The target was prefoldin subunit beta from a Thermoprotei archaeon.

Target sequence: MSVLADVLSRGLRERINRFQQLQGELQTIVLRRQQIELQLREVDAALKEVDKVLGKGANEAKVYKIIGPILISASIEEVKKELEDKKEVLEVRLKTLEKHEALLKKQVESLRKQLEQELRSSGRTVTEAG

Starting minibinder: MAEVARMLKELDREQLAYVLSQPIIIIVPKEEIERPMKGGGEEGEEALLKYIIRRARKIARKRIRAMVRIRRRVRRLN

Predicted starting complex, target first:
């Protein structure tokens, strides 16, 4: 009797631990997705500024890149290409994160429902027995 | 200075890598270049450099704040 009760309690505890692990993984993926969305917003804003200058004439502005303490003069055409390439990479990464996030959300919700049923049945069984 | 240092401590490894390696791009229209340079010589060049650096620092601080805000929001959801 107590051996069987111990095995069942350990199984429930393991599912609770897995649920908490999946929630942590989901939190990490949500963080990564929102970081990529921020980077995409920055790239899009920069591309808007680049396109505005190009509409007035490419030689009507100078472009500078700042990397830590280093300032570099840059070509607006090269910067546009770099931004476009970076946007494509970020869009692919975002799609991948969105798919992974959707899968983790399903796993978390499924396990949440299982745990709620097991805890309700356990509490319900004790109430009806007592 | 101390505010930025505290914010950087809240960032994770990937956020820090982005802050340290991602260039900040400053686009200066020709008329804004010529205005500082019309102050003349070395003083004009210094004024332009100061202007570019000031804009870059503003963008860097805004980026760091946005990253901290995201991290804090995600933690609150759990």
């Amino acid at each position: 009797m107590s051996v069987l009760a111990d095995v069942l309690s350990r199984g429930l505890r393991e599912r609770i631990n897995r649920f908490q692990q999946l929630q942590g993984e989901l939190q990490t993926i949500v963080l990564r997705r929102q970081q990529i969305e921020l980077q995409l917003r920055e790239v899009d804003a920069a591309l808007k500024e680049v396109d505005k200058v190009l509409g007035k004439g490419a030689n009507e502005a100078k472009v500078y890149k700042i990397i830590g303490p280093i300032l570099i003069s840059a070509s607006i055409e090269e910067v546009k290409k770099e931004l476009e390439d970076k946007k494509e990479v970020l869009e692919v990464r975002l799609k991948t994160l969105e798919k992974h996030e959707a899968l983790l959300k399903k796993q978390v919700e499924s396990l949440r429902k299982q745990l709620e049923q097991e805890l309700r049945s356990s509490g319900r069984t004790v109430t009806e027995a007592g | 200075m101390a505010e930025v240092a505290r914010m950087l401590k809240e960032l994770d490894r990937e956020q820090l890598a982005y802050v340290l390696s991602q260039p900040i791009i400053i686009i200066v229209p020709k008329e804004e270049i010529e205005r500082p340079m019309k102050g003349g010589g070395e003083e004009g060049e210094e004024a332009l450099l100061k202007y570019i650096i000031r804009r870059a620092r503003k963008i860097a601080r805004k980026r760091i704040r946005a990253m901290v805000r995201i991290r804090r929001r995600v933690r609150r959801l759990n």

All structures and effects described here are computed predictions, and none was measured in an experiment.

The first trial made D12T+I25A+I52V in the starting design, the initial parent sequence, and was computed to be neutral. Binder residue 12 gave up its salt bridge to target R32. On the binder's strand, alanine only grazed target Y64 and V79, where isoleucine had rested against V79 and L83. V52 in helix 4 kept target Y64 but lost L71, which binder L49 picked up, perhaps in compensation. The parent sequence was retained.

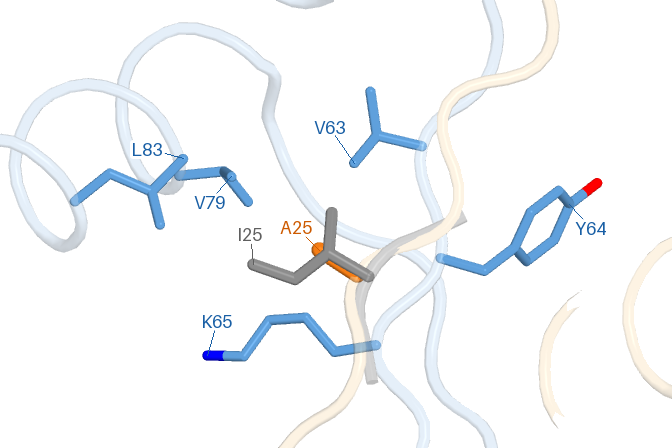
I25A beside target V63, Y64, K65, V79 and L83, with the old side chain gray, the new one orange and target residues blue. These views use one predicted model apiece and draw its polar contacts as dashes; only those that persist from model to model count as bonds in the text.

R73E, in binder helix 4, brought no predicted change and was not kept. Arginine and glutamate each only brushed target Q34, which probably explains why reversing the charge mattered so little.

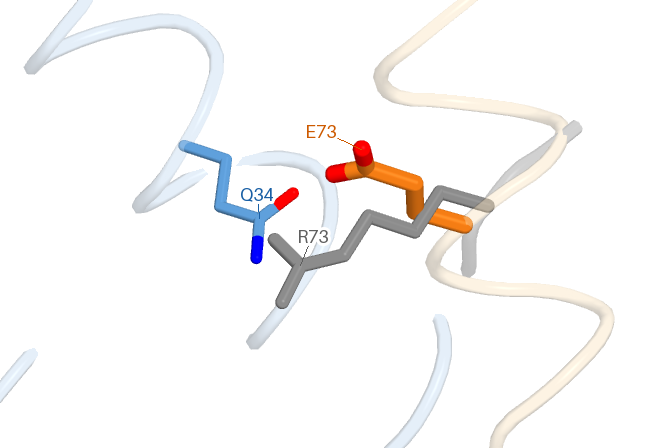
R73E near target Q34.

K50R, in the same helix, was also computed to be neutral. Both side chains were positive and neither made lasting contact with the target. The parent sequence stayed as it was.

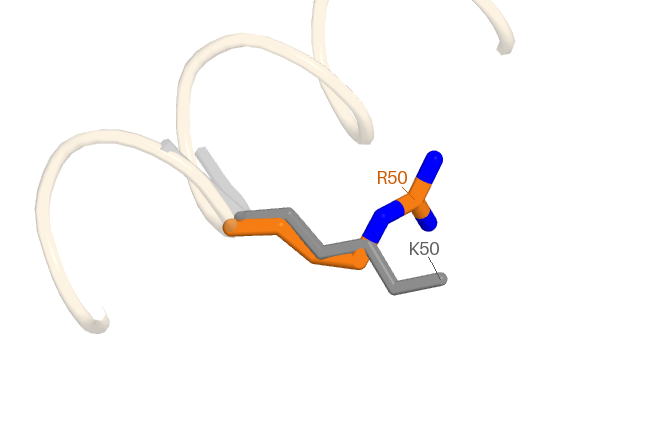
K50R, with no target residue near enough to draw.

Q15H+S21P+I24K produced a large predicted loss and was dropped. In binder helix 2, H15 lost the hydrogen bond and packing that glutamine had made with target Q35. P21 met target Q39, while binder Y18 lost its hold on Q39 and E42. On the strand, K24 preserved the backbone hydrogen bond to target I66. Proline may have distorted the helix, or lysine may have suited the nonpolar surroundings poorly, but the trial did not separate these possibilities.

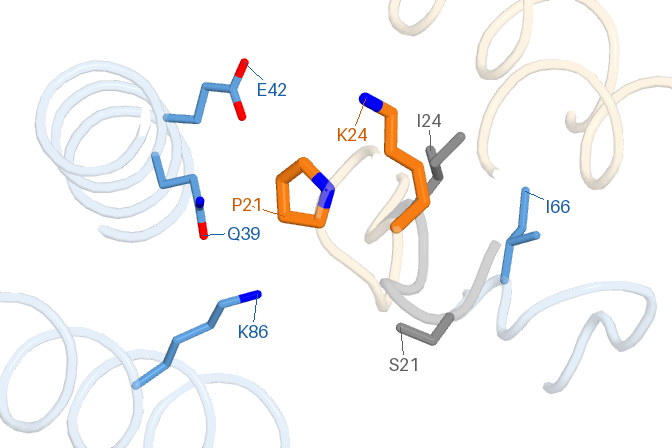
I24K and S21P with target Q39, E42, I66 and K86.

Y18H+Q22I+I26M was computed to be strongly unfavorable. Binder H18 hydrogen-bonded to target Q39, where tyrosine had reached E42. Loop residue 22 exchanged a hydrogen bond to target K86 for packing against Q39, and binder Q15 let go of target Q35. M26 reproduced the strand's backbone bond to target Y64 and its contact with I66, so suspicion fell more on positions 18 and 22. None of the swaps was kept.

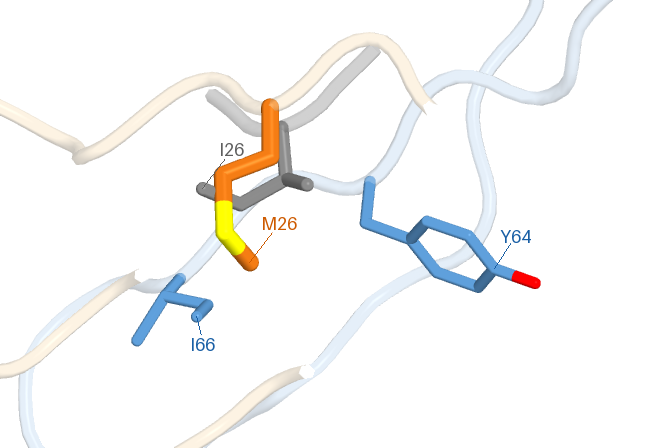
I26M against target Y64 and I66.

With Y18F+I26M+I27V, the prediction was essentially unchanged. Binder F18 still lay against target Q39, although it lacked the hydroxyl that had bonded to E42. M26 again preserved the strand contacts, suggesting that it had not caused the previous loss alone. The shorter V27 stayed on target E49 but traded V50 and V63 for V53. These conservative swaps were tolerated together but not carried forward.

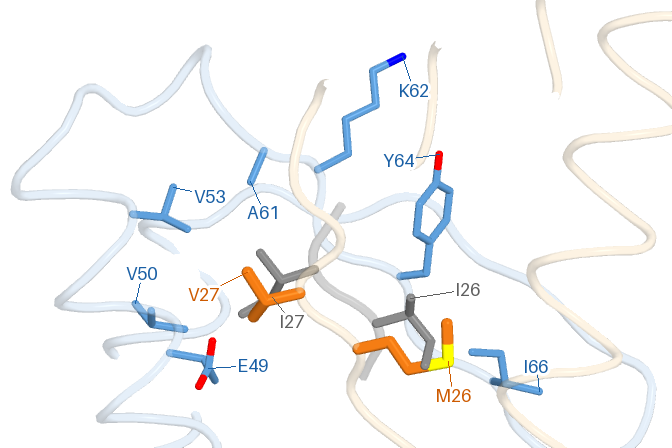
I27V and I26M with target E49, V50, V53, Y64 and I66.

A large predicted loss followed P23R+I27A+R73P, and the set was discarded. The binder could no longer be placed reliably on the target, so no new contacts could be read. In the parent sequence, binder P23 had touched target K65 and I67, and I27 had nestled among E49, V50 and V63. Removing that packing could have been costly, as could a proline inside helix 4 at a position that had accepted glutamate.

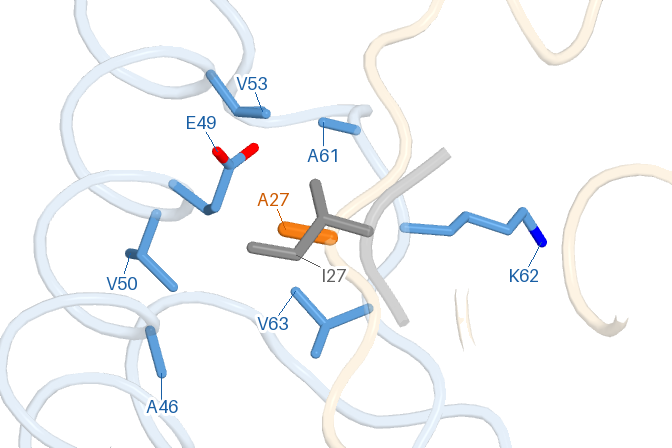
I27A among target A46, E49, V50, V53 and V63.

E14Q+Y18N+V28N was computed to be unfavorable and was not adopted. Binder residue 14 went from a salt bridge to a hydrogen bond with target R32, and N18 only skimmed Q35 and Q39. N28 kept its backbone bond to target K62 and its contact with Y64, but nearby binder K30 and I33 lost their packing against E60 and K62. The missing aromatic ring and the more polar strand end were both plausible causes.

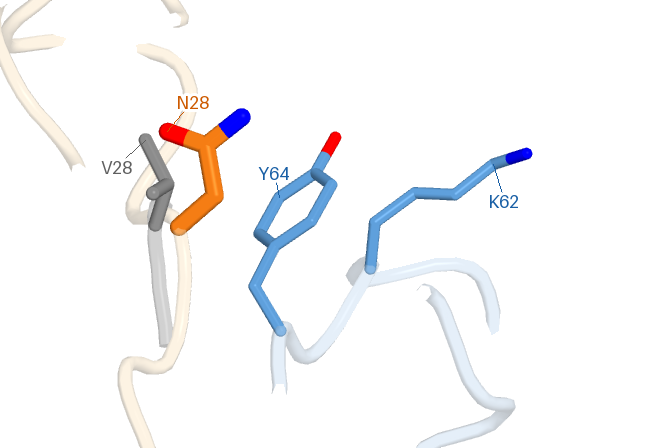
V28N beside target K62 and Y64.

I25L gave neither a predicted gain nor a loss. Leucine maintained the binder strand's contact with target V79 and L83 and also reached K65. This nonpolar patch appeared to accept either isomer, and the parent sequence kept isoleucine.

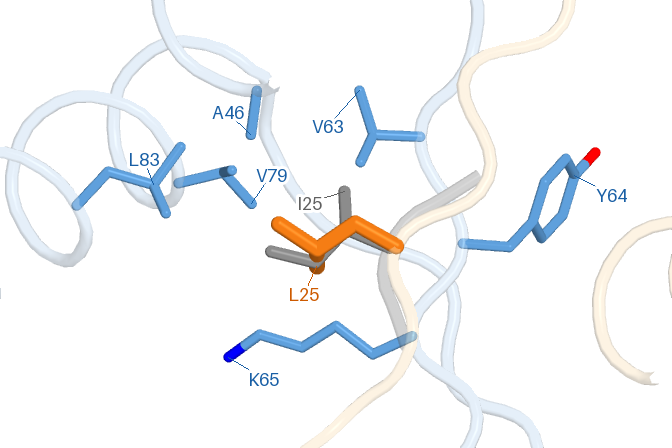
I25L with target A46, V63, Y64, K65, V79 and L83.

Q22R on its own led to a predicted loss. Glutamine in this binder loop had hydrogen-bonded to target K86. Arginine formed a salt bridge with target E42 but brought its positive charge close to K86, and binder Q15 and I26 lost their hydrogen bond to target Q35 and packing against I66, respectively. Repulsion may have outweighed the new salt bridge. The swap was rejected.

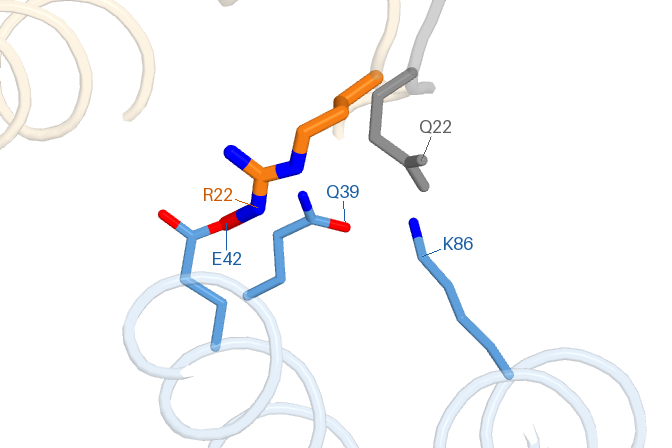
Q22R near target Q39, E42 and K86.

I26F+A66F+M67A was computed to be unfavorable and was set aside. Binder F26 kept the strand pairing and lay against target Y64 as well as I66. In helix 4, F66 touched target L38 as alanine had, while A67 lost only a glancing contact with Q35. These contacts did not explain the loss, though crowding by the new rings was possible.

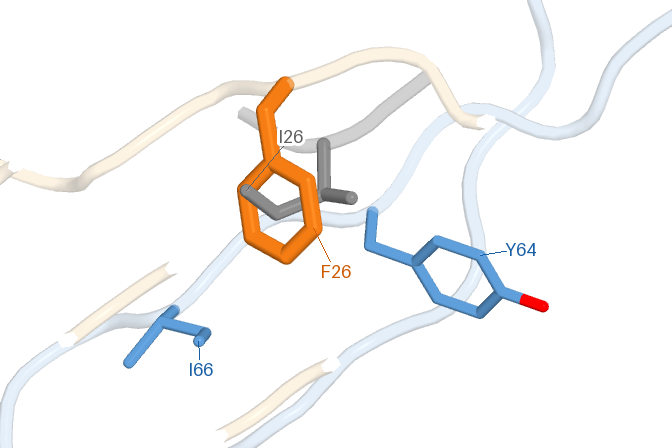
I26F beside target Y64 and I66.

A2G left the prediction where it was. This position in binder helix 1 had no persistent target contact with or without its methyl group, and the swap was not retained.

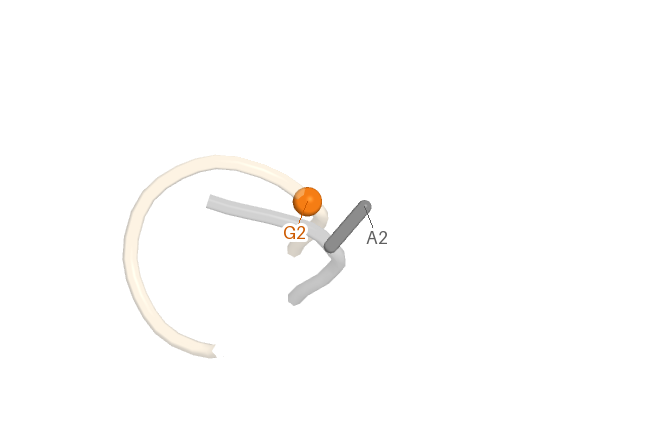
A2G, with no target residue within drawing distance.

Q15D+I53L+I59V came out neutral in the prediction. Binder D15 lost the hydrogen bond to target Q35 and only grazed that residue and L31. Binder Y18 shifted from target E42 to hydrogen bonds with Q39 and the backbone of Q35, possibly offsetting contacts lost by loop residues Q22 and P23. Positions 53 and 59 in binder helix 4 stayed off the interface. The parent sequence stood.

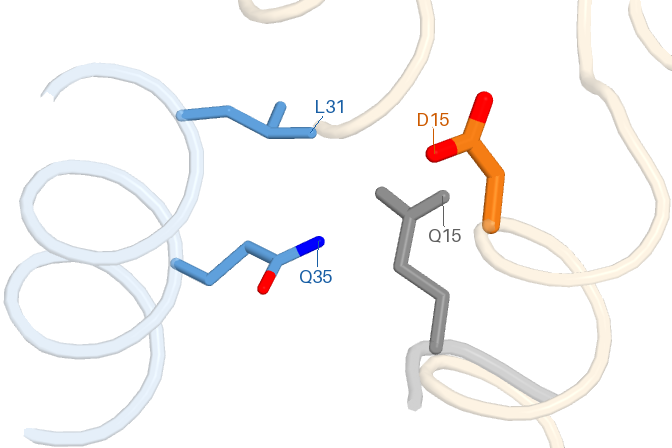
Q15D near target L31 and Q35.

No appreciable change was predicted for E14Y+I24V+I52A, which was not carried forward. Binder residue 14 exchanged its salt bridge with target R32 for contact with Q35. V24 held the backbone bond to target I66, which does not directly involve the side chain. A52 kept target Y64 but lost L71, and binder L48 and L49 moved onto that patch, apparently covering for the smaller residue.

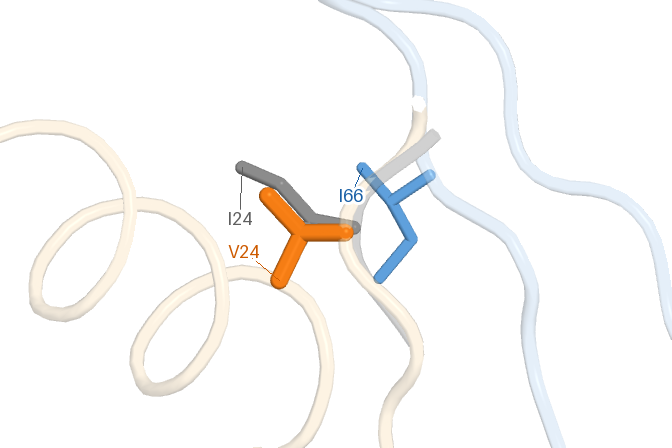
I24V alongside target I66.

R63K was computed to be unfavorable. In binder helix 4, arginine had both leaned on target E42 and formed a salt bridge with it, whereas lysine kept only the packing. Binder I26 also lost contact with target I66, but that had been tolerated in the preceding trial. Arginine's longer reach and broad guanidinium group therefore seemed to matter beyond charge alone, and R63 stayed.

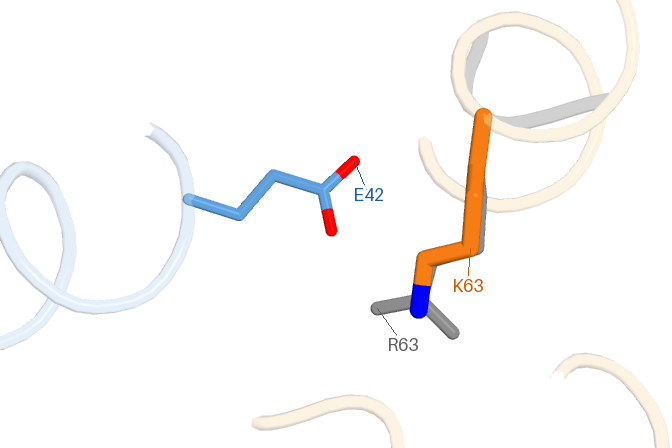
R63K facing target E42.

D12E+Q15D+P29E yielded a predicted gain and became the parent sequence. In the loop after the binder's strand, proline had only brushed target E60 and A61. E29 lay against target V53 and formed a salt bridge with K56, despite the like charge of nearby E49. Binder E12 lost the salt bridge to target R32, and D15 again loosened from Q35 as binder Y18 moved onto it. Since Q15D had appeared in a neutral set and E12 had no lasting contact, P29E was the likeliest contributor, although no trial isolated it.

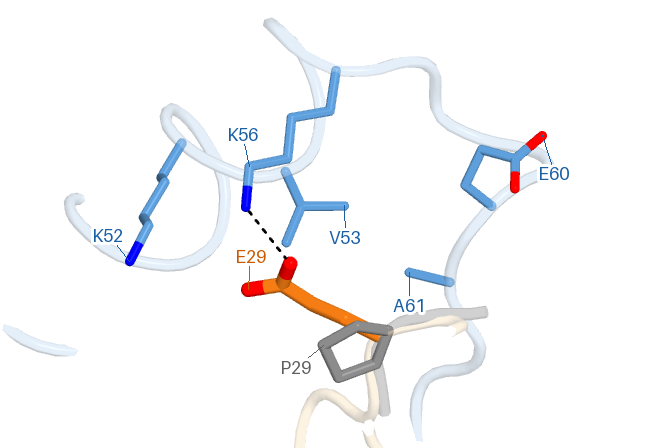
P29E with target K52, V53, K56, E60 and A61.

Against this new parent sequence, I24Y+R71M+N78Y was computed to be strongly unfavorable. Binder Y24 retained the backbone bond to target I66, and M71 in helix 4 settled onto L31. Terminal Y78 replaced a backbone hydrogen bond to target Q23 with packing against L26, Q27 and V30, while binder L77 lost Q27 and V30. Tyrosine may thus have displaced its neighbor, though the contacts did not account for so large a loss. The swaps were dropped.

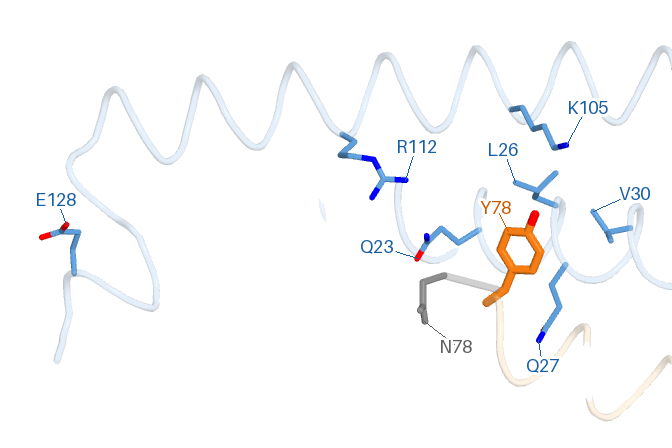
N78Y with target residues including Q23, L26, Q27 and V30.

I27M+I33L+I70T carried a large predicted loss and was also dropped. Binder M27 kept isoleucine's partners and added target V53, and L33 in helix 3 still touched K62. In helix 4, T70 held target Q34 but lost L38, while binder Y18 and Q22 slipped from target Q35 and Q39, respectively. A small polar residue opposite L38 was a reasonable suspect, but the other swaps could not be cleared.

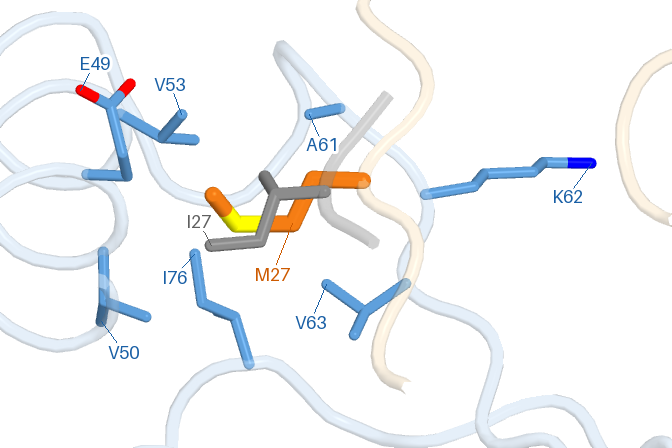
I27M among target E49, V50, V53, V63 and I76.

Y18F alone was computed to be favorable and was kept. The binder ring stayed against target Q35 and Q39 but gave up its hydrogen bonds to them, and binder Q22 now bonded to Q39. Binder R63 lost packing against target E42 while keeping the salt bridge, and R73 lost a hydrogen bond to Q34. Removing the hydroxyl may have freed Q39 for another partner. The same swap had been part of a neutral set earlier, so its benefit may have depended on the surrounding sequence.

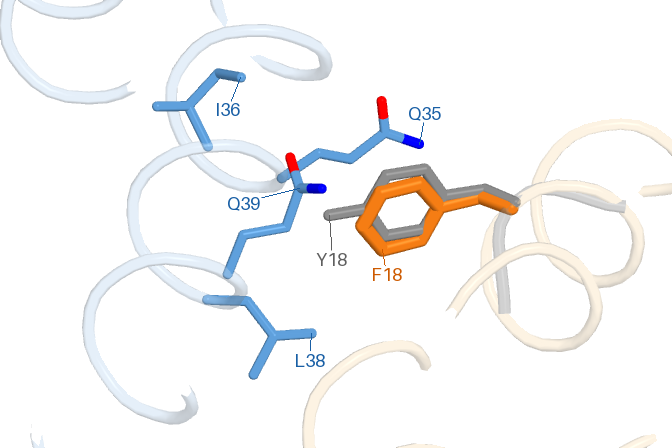
Y18F beside target Q35, I36, L38 and Q39.

The best design overall carried D12E+Q15D+Y18F+P29E, a predicted gain over the start with a confidently modelled interface.

Final sequence: MAEVARMLKELEREDLAFVLSQPIIIIVEKEEIERPMKGGGEEGEEALLKYIIRRARKIARKRIRAMVRIRRRVRRLN

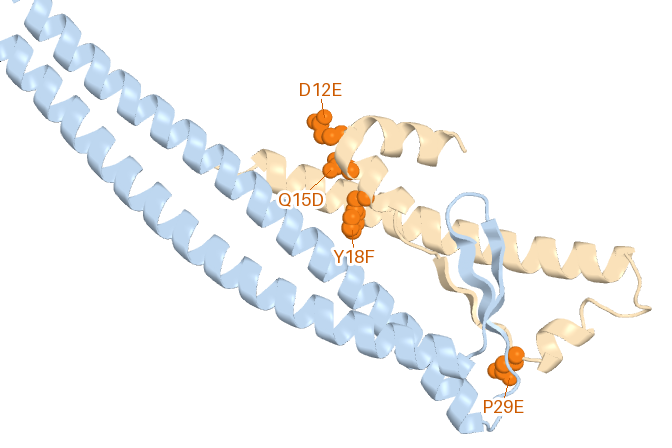
The final complex, with the target pale blue, the binder pale orange and the side chains that differ from the start as orange spheres.

The predictions favored a binder strand pairing through the backbone of residues 24, 26 and 28 with target I66, Y64 and K62. Medium-sized nonpolar side chains suited this strand, including I27 against target E49, V50 and V63. Just beyond it, a glutamate at binder position 29 that could reach target K56 appeared useful. Along the target helix, the preferred arrangement had binder F18 on Q35 and Q39, a neutral polar Q22 at Q39, and R63 bridging to E42. Nonpolar binder A66, M67, I70, V74 and L77 covered the target's helical face from L38 back to Q27. The salt bridges to target R32 seemed dispensable, and binder positions 25 and 52 tolerated smaller residues.

The clearest things to avoid in the binder were arginine at 22 and lysine at 63, each a predicted loss on its own. Other warnings came only from combined swaps and were less certain: proline at helical positions 21 or 73, histidine or asparagine at 18, lysine or tyrosine at 24, added aromatic bulk at 26, 66 or 78, alanine at 27, and polar residues at 28 or 70.